Stepwise mutation of a minibinder against phosphoheptose isomerase

The target was phosphoheptose isomerase, with the sequence: MNGTRGFREILADRKGLLDEPRYEAQVHAIVAALVRCYRAGGKSLWFGNGGSAADAQHIAAEFTGRFLRERPALAAESLACNPSAVTAIGNDYGYERVFARQVEAFARPGDVVVGITTSGTSSNVVLALEAGKKAGAVTIAFTGNGGGKVAQIADHSLIGPDGYSAIIQEVHITMGHIICDLVEQELFLTP

The starting minibinder had the sequence: GRRRIEAETLKLKDEDGKPYIVTIVYFYDEDSDEPYEILIYVDYYDDSSGSSFKPLKFERIRR

Co-folded model of the target and the binder:
């Protein structure tokens, strides 16, 4: 960088970040899929790399725990949270298979799988979404930078902005919390 | 009586074979078969600028 960026310059990268009209439609399509899944007794499986693995774990915990409402547990799990599985699969099958192998084991028809990748092109997310589709799961991508490969594969996508990973991840976690709120309302506040 | 939300995402091709995505969200009140609100969002796939979907149209329809 040709100089330091101050707090105000860095903050300016976030100006208007959440004002994108597509998010309302994309979020509601994802909410509808999750609501249908949970009403049928299904589960959601979440995966990503690095900060997107943290997002997967965070959002899954909001369903298994709770977000804003006292309600029954909802079945959600992050596939990044068993280091024995991740290391064994990575060692034996390659790191591109670390999520897909777990999707093959756990996903059933009518479940939901959610791949989180800011580039839209992470190979282990692509392969896991393909595995979810083979298993008869509904496939969802959280992505950015125009959507990438995962937006072409997934049944529904949240397509974040162009930009660096941190900016895209801020949209992902913000919309992820909105998704949690709307799913709770739809399942437990409407008859 | 509370809302139910239904959605579909359609992956379509235009007359020239270029892909586009239409996301439609329907909001219903209880006891109604007609939605009180519809959101429509269209993303056009533009190969010429690096293989990305770009927004074409957003529309909100209310009763």
């Amino acid at each position: 960088m040709n100089g330091t960026r101050g707090f105000r310059e860095i903050l300016a990268d976030r100006k208007g970040l959440l004002d994108e009209p597509r998010y309302e439609a994309q979020v509601h399509a994802i909410v509808a899929a999750l609501v249908r899944c949970y009403r049928a007794g299904g589960k959601s499986l979440w995966f990503g790399n690095g900060g997107s693995a943290a997002d997967a774990q965070h959002i899954a915990a909001e369903f298994t725990g709770r977000f804003l409402r006292e309600r029954p547990a909802l079945a959600a799990e992050s596939l990044a949270c068993n280091p024995s599985a991740v290391t064994a699969i990575g060692n034996d099958y390659g790191y591109e298979r670390v999520f897909a192998r777990q999707v093959e084991a756990f996903a059933r028809p009518g479940d939901v799988v959610v791949g989180i990748t800011t580039s839209g092109t992470s190979s282990n997310v692509v392969l896991a979404l393909e595995a979810g589709k083979k298993a008869g799961a509904v496939t969802i991508a959280f992505t950015g930078n125009g959507g990438g490969k995962v937006a072409q594969i997934a049944d529904h996508s949240l397509i974040g902005p162009d930009g660096y990973s941190a900016i895209i991840q801020e949209v992902h976690i913000t919309m992820g919390h909105i998704i949690c709120d709307l799913v709770e309302q739809e399942l437990f506040l409407t008859p | 009586g509370r809302r139910r939300i239904e959605a579909e995402t359609l992956k379509l091709k235009d007359e020239d074979g270029k892909p586009y995505i239409v996301t439609i969200v329907y909001f219903y009140d209880e006891d109604s078969d007609e939605p009180y609100e519809i959101l429509i969002y269209v993303d056009y796939y533009d190969d010429s600028s690096g293989s990305s979907f770009k927004p074409l149209k957003f529309e909100r329809i209310r009763r």

All structures and effects on binding described here were predicted by computation, and none was measured in a laboratory.

In step 1, the binder mutations A7F/K11Y were predicted to weaken binding. Both positions lay on the binder's first strand, where A7 had rested against target A29 and K11 had hydrogen-bonded to the backbone of target Q152 and A154. The mutant could not be placed on the target with confidence, so its contacts were unknown. Crowding at position 7 and loss of the lysine's hydrogen bonds were both plausible causes. The starting sequence remained the working design.

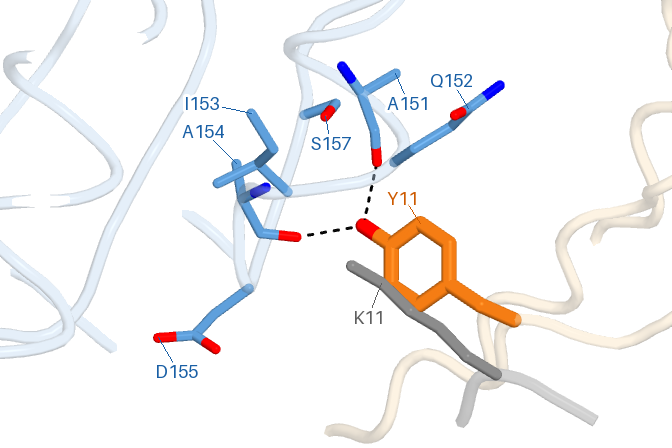
K11Y is shown beside target residues including Q152, I153 and A154, with the old side chain in gray, the new one in orange and the target residues in blue. These views use one predicted model apiece and draw its polar contacts as dashes; the text follows the consensus of the predictions, so the two can differ.

Step 2 introduced K13E/D43M, which was predicted to strengthen binding. On the binder's third strand, D43 had only grazed target Q26, whereas M43 packed against target R22 and I159. Position 13 made no lasting contact as either lysine or glutamate. A flexible, nonpolar methionine suits both an isoleucine and the aliphatic stem of an arginine, offering a plausible explanation, although the mutations were not tested separately. Both entered the working design.

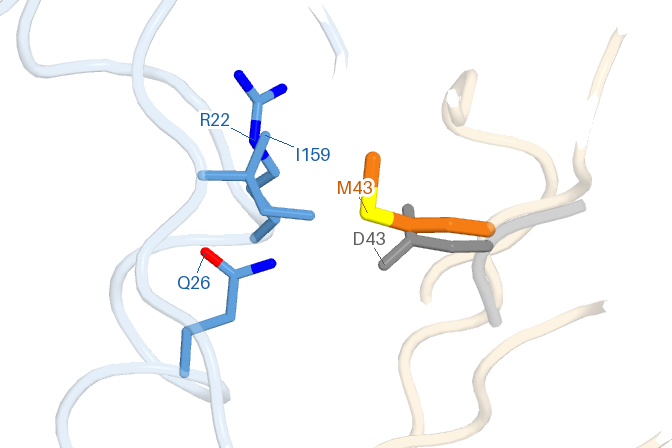
D43M is shown with target R22, Q26 and I159.

Weaker binding was predicted for F27H/Y45R in step 3. On the binder's second strand, histidine lay against target H28 as phenylalanine had. On the third, R45 formed a hydrogen bond to target Q152, which Y45 had scarcely reached, but binder F53 lost its packing against target A151. The new bond may have been too little to offset that loss and a more polar ring at position 27. The pair was discarded.

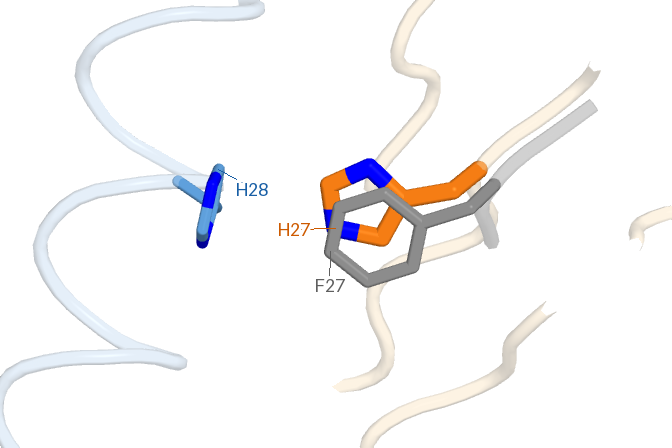
F27H is shown next to target H28.

In step 4, R3Y/V25Y was predicted to weaken binding greatly. The binder's loop residue R3 had made only marginal contact with target E186, while V25, on the second strand, had sat against the helical target residues A25 and H28. No reliable bound arrangement emerged for the mutant. A tyrosine may have been too large for the space that valine filled, though an effect of R3Y could not be excluded. Neither mutation was kept.

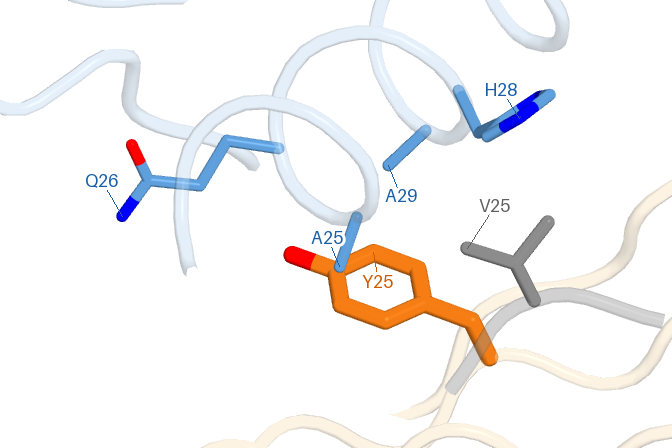
V25Y is shown with target A25, Q26, H28 and A29.

The single mutation Y44F, in step 5, was predicted to strengthen binding. It removed a hydroxyl group from a third-strand residue that had no persistent contact with the target before or after. Elsewhere, binder R2 gained packing against target L189, and binder K54 lost a salt bridge to target D162. These shifts did not clearly explain the gain. Y44F was carried forward.

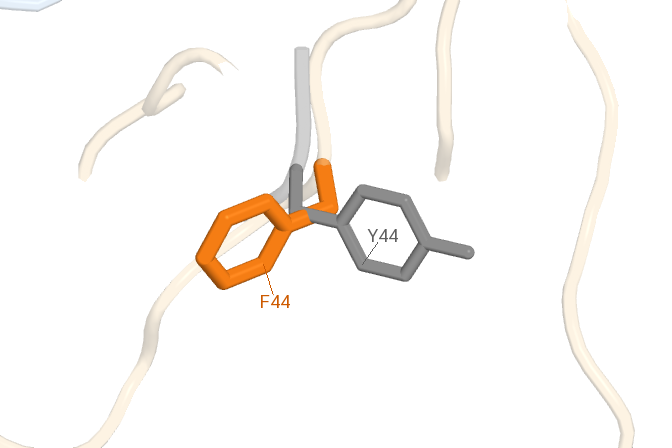
Y44F is shown with no target residue near enough to be drawn.

Step 6 tested Y41A/S52G, and the prediction was again for stronger binding. On the third strand, Y41 had hydrogen-bonded to target E20 and lain against target P21 and R22, whereas alanine retained only the R22 contact. On the fourth strand, S52 had packed against target G146, which glycine only brushed. Meanwhile, binder L39 gained packing against target A25, and binder K11 came to lie against target Q152 and exchanged a backbone hydrogen bond with target A151 for one with I153. Trimming these side chains may have let neighboring parts of the binder settle more favorably. Both mutations joined the working design.

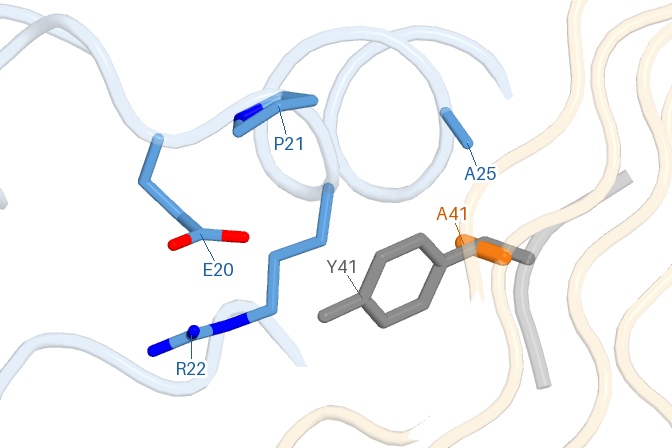
Y41A is shown with target E20, P21, R22 and A25.

T9V/M43D, in step 7, was predicted to weaken binding. Valine preserved the packing of first-strand T9 against target H156 but lacked the hydroxyl that had hydrogen-bonded to it. Aspartate at position 43 formed a salt bridge with target R22 in place of methionine's packing against target R22 and I159. Binder K11 also reverted to its earlier contacts, and binder P55 gained packing against target E20 and R22. The result was consistent with a preference for nonpolar packing at position 43, but the lost threonine hydrogen bond could equally have been responsible. T9 and M43 stayed.

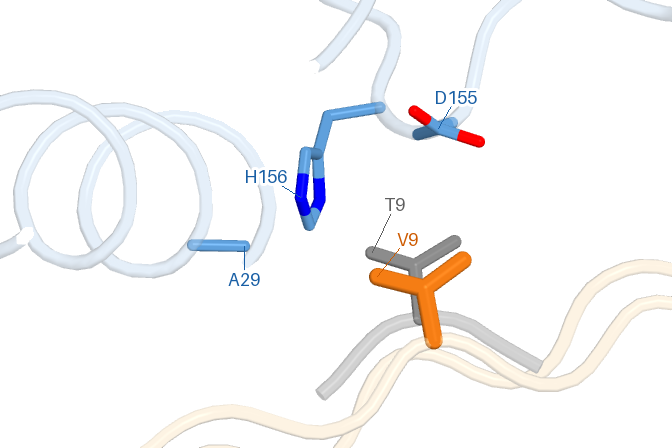
T9V is shown with target A29, D155 and H156.

In step 8, P19K/L39I was predicted to strengthen binding. Lysine at second-strand position 19 just reached target Q152, where proline had made no consistent contact. On the third strand, isoleucine lay against target E24 and A25, as leucine had. Packing was lost between binder R2 and target T190 and between binder K11 and target Q152, so the contacts offered little explanation. Both substitutions generally favor strand structure, since proline lacks a backbone amide hydrogen and β-branched residues suit sheets, and this may have helped. Both were retained.

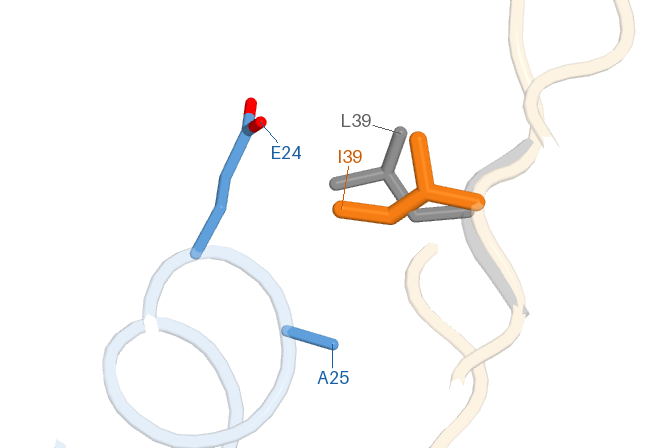
L39I is shown against target E24 and A25.

Step 9 combined A7M/K19I, for which much weaker binding was predicted. Whereas A7 had packed only against target A29, methionine also reached target A32, A33 and H156. I19 gave up the lysine's faint contact with target Q152, and binder K11 lost its hydrogen bond to the backbone of target I153. Broader contact at position 7 thus did not ensure a better design. As in step 1, a large residue there may have pushed the first strand out of position, though neither step isolated that effect. The working design was unchanged.

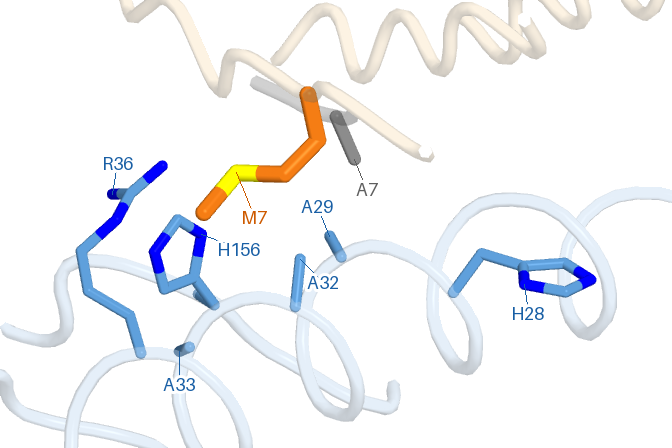
A7M is shown among target residues including A29, A32, A33 and H156.

For R2V/K54M in step 10, binding was predicted to weaken. The binder's loop residue R2 had touched target P191 while lying near the like charge of target R39. Valine removed that potential repulsion and packed against target T190 instead. On the fourth strand, K54 was again paired with target D162 in the working design, and methionine lost this salt bridge without forming a stable contact of its own. That loss may have outweighed any relief at position 2. Both mutations were dropped.

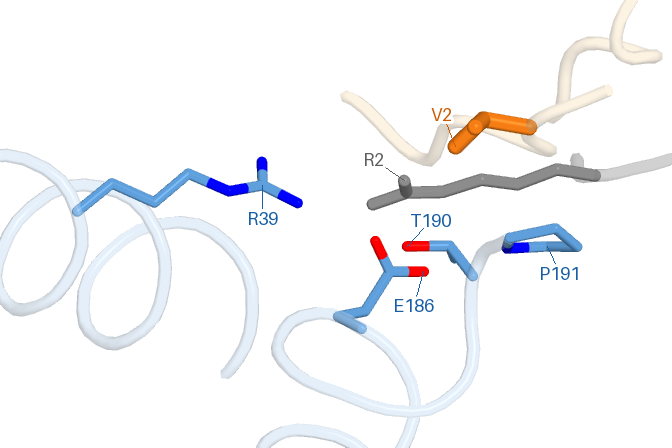
R2V is shown with target R39, E186, T190 and P191.

I21V/P55Q followed in step 11 and was predicted to weaken binding. Shortening second-strand I21 removed its light contacts with target A151 and I159. On the fourth strand, glutamine hydrogen-bonded to target E20, where proline had only skimmed target E20 and R22. Binder M43 also lost its packing against target I159. An added polar bond may have been poor compensation for reduced nonpolar contact around that isoleucine, and the pair was not kept.

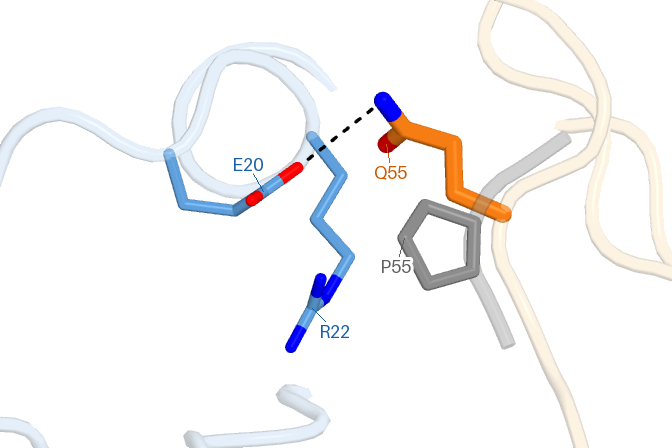
P55Q is shown with target E20 and R22.

Step 12, the reversion A41Y, was predicted to weaken binding. Tyrosine recovered its hydrogen bond to target E20 and its packing against target P21, in addition to the target R22 contact that alanine had made. Because it was the only mutation, this step showed that alanine was preferred here in the working design despite touching less of the target. The ring may have hindered a close fit against the start of the target helix. A41 was retained.

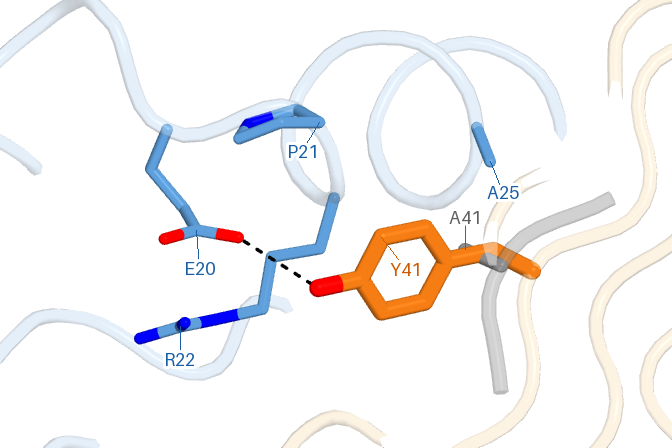
A41Y is shown beside target E20, P21, R22 and A25.

In step 13, R2W/V25F led to a large predicted weakening of binding. Binder R2 had lain against target P191 and near target R39, and binder V25 against target A25 and H28, but the mutant's placement was too uncertain to assign new contacts. Together with step 4, this suggested that an aromatic ring did not fit at position 25, although each attempt also put an aromatic residue in the binder's N-terminal loop. The working design stood.

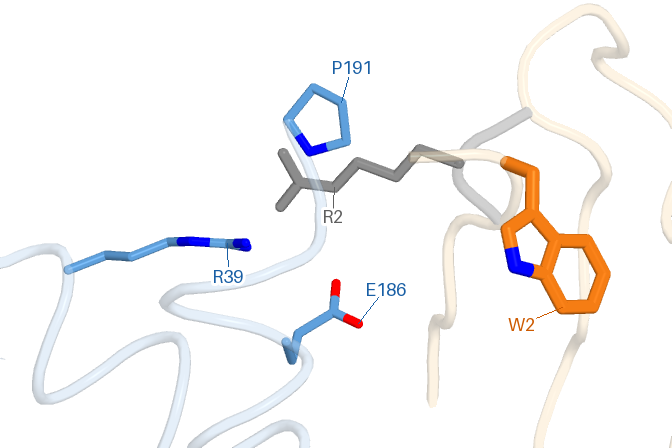
R2W is shown with target R39, E186 and P191.

A7G, in step 14, was predicted to leave binding essentially unchanged. Without the methyl group that had rested on target A29, glycine made only glancing contact with target A29, A32 and H156. Elsewhere, binder E6 gained a salt bridge to target R36, and binder K11 and I21 gained packing against target Q152 and A151, respectively. These gains may have balanced the small loss. Alanine remained in the working design.

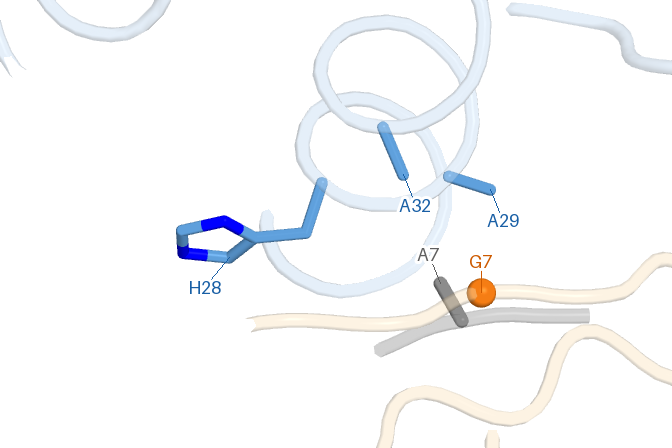
A7G is shown with target H28, A29 and A32.

Step 15 introduced I39M/G52L, which was predicted to weaken binding sharply. Methionine kept isoleucine's contacts with target E24 and A25, leucine packed against target G146 where glycine had hardly reached it, and binder I21 gained packing against target A151. The contacts did not account for the decline. Loss of β-branching at position 39 or added bulk beside the target loop at position 52 might have contributed. Neither mutation was adopted.

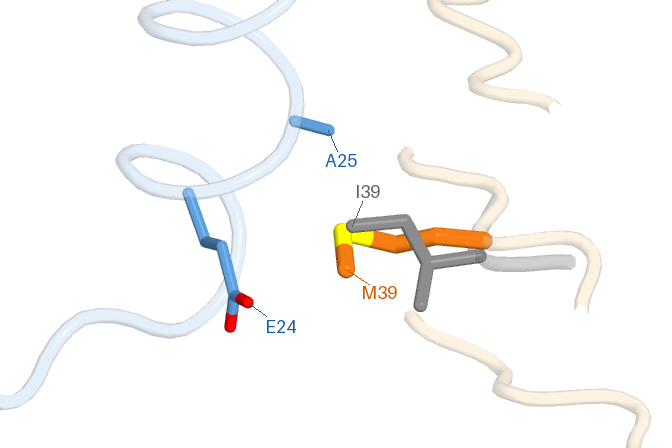
I39M is shown with target E24 and A25.

With K19S/I39Y in step 16, binding was predicted to be far weaker. Serine lost the lysine's slight contact with target Q152. Tyrosine kept isoleucine's packing against target E24 and A25, extended it to target H28 and hydrogen-bonded to target E24, while binder I21 again packed against target A151. The added contacts left the result unexplained. A preference for a compact, β-branched residue at position 39 would fit the leucine, methionine and tyrosine variants alike, but none was tested alone. The pair was rejected.

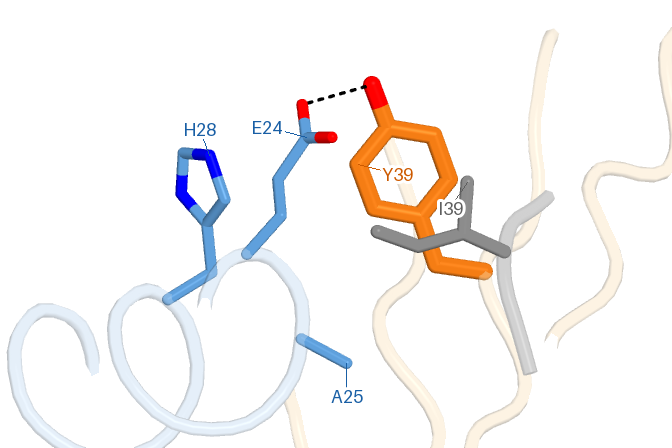
I39Y is shown with target E24, A25 and H28.

The best design overall was the working design from step 8, carrying K13E/P19K/L39I/Y41A/D43M/Y44F/S52G. It was predicted to bind far more strongly than the starting design, and its interface was modelled with confidence. Its sequence was: GRRRIEAETLKLEDEDGKKYIVTIVYFYDEDSDEPYEIIIAVMFYDDSSGSGFKPLKFERIRR

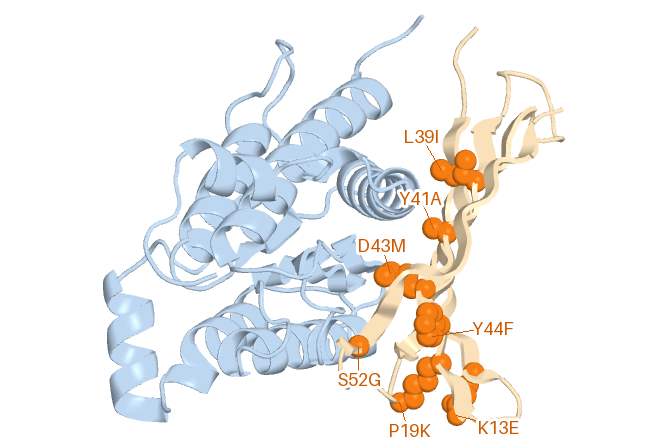
The final complex is shown with the target in pale blue, the binder in pale orange and the side chains that differ from the start as orange spheres.

Overall, the predictions favored a binder sheet that presented small or compact nonpolar side chains to the target helix spanning P21 to A29. Binder A7 met target A29, V25 met target A25 and H28, I39 met target E24 and A25, and A41 met target R22. Alanine was preferred over tyrosine at position 41, and glycine was tolerated at position 7. A longer nonpolar residue appeared to suit position 43, where methionine reached target R22 and I159. Further packing came from binder I5 and F27 against target H28, binder T23 against target A25 and binder F58 against target P21.

Around this patch, the favored design kept a hydroxyl at binder T9 for target H156 and a lysine at position 11 to donate hydrogen bonds to the backbone of target Q152 to A154. Positive charges at binder K54 and R60 paired with target D162 and E24, respectively. Binder F53 formed a backbone hydrogen bond with target G146 and packed against target A151 and Q152, although neither F53 nor R60 was varied.

The predictions disfavored designs with bulky residues at binder positions 7, 25 or 41, methionine or tyrosine at 39, or leucine at 52, as well as those that gave up the polar contacts of T9, K11 or K54. Apart from position 41, these cautions came from paired mutations and remained inferences. Extra packing or a new hydrogen bond often accompanied weaker predicted binding, suggesting that a close fit against the helix mattered more than additional contact.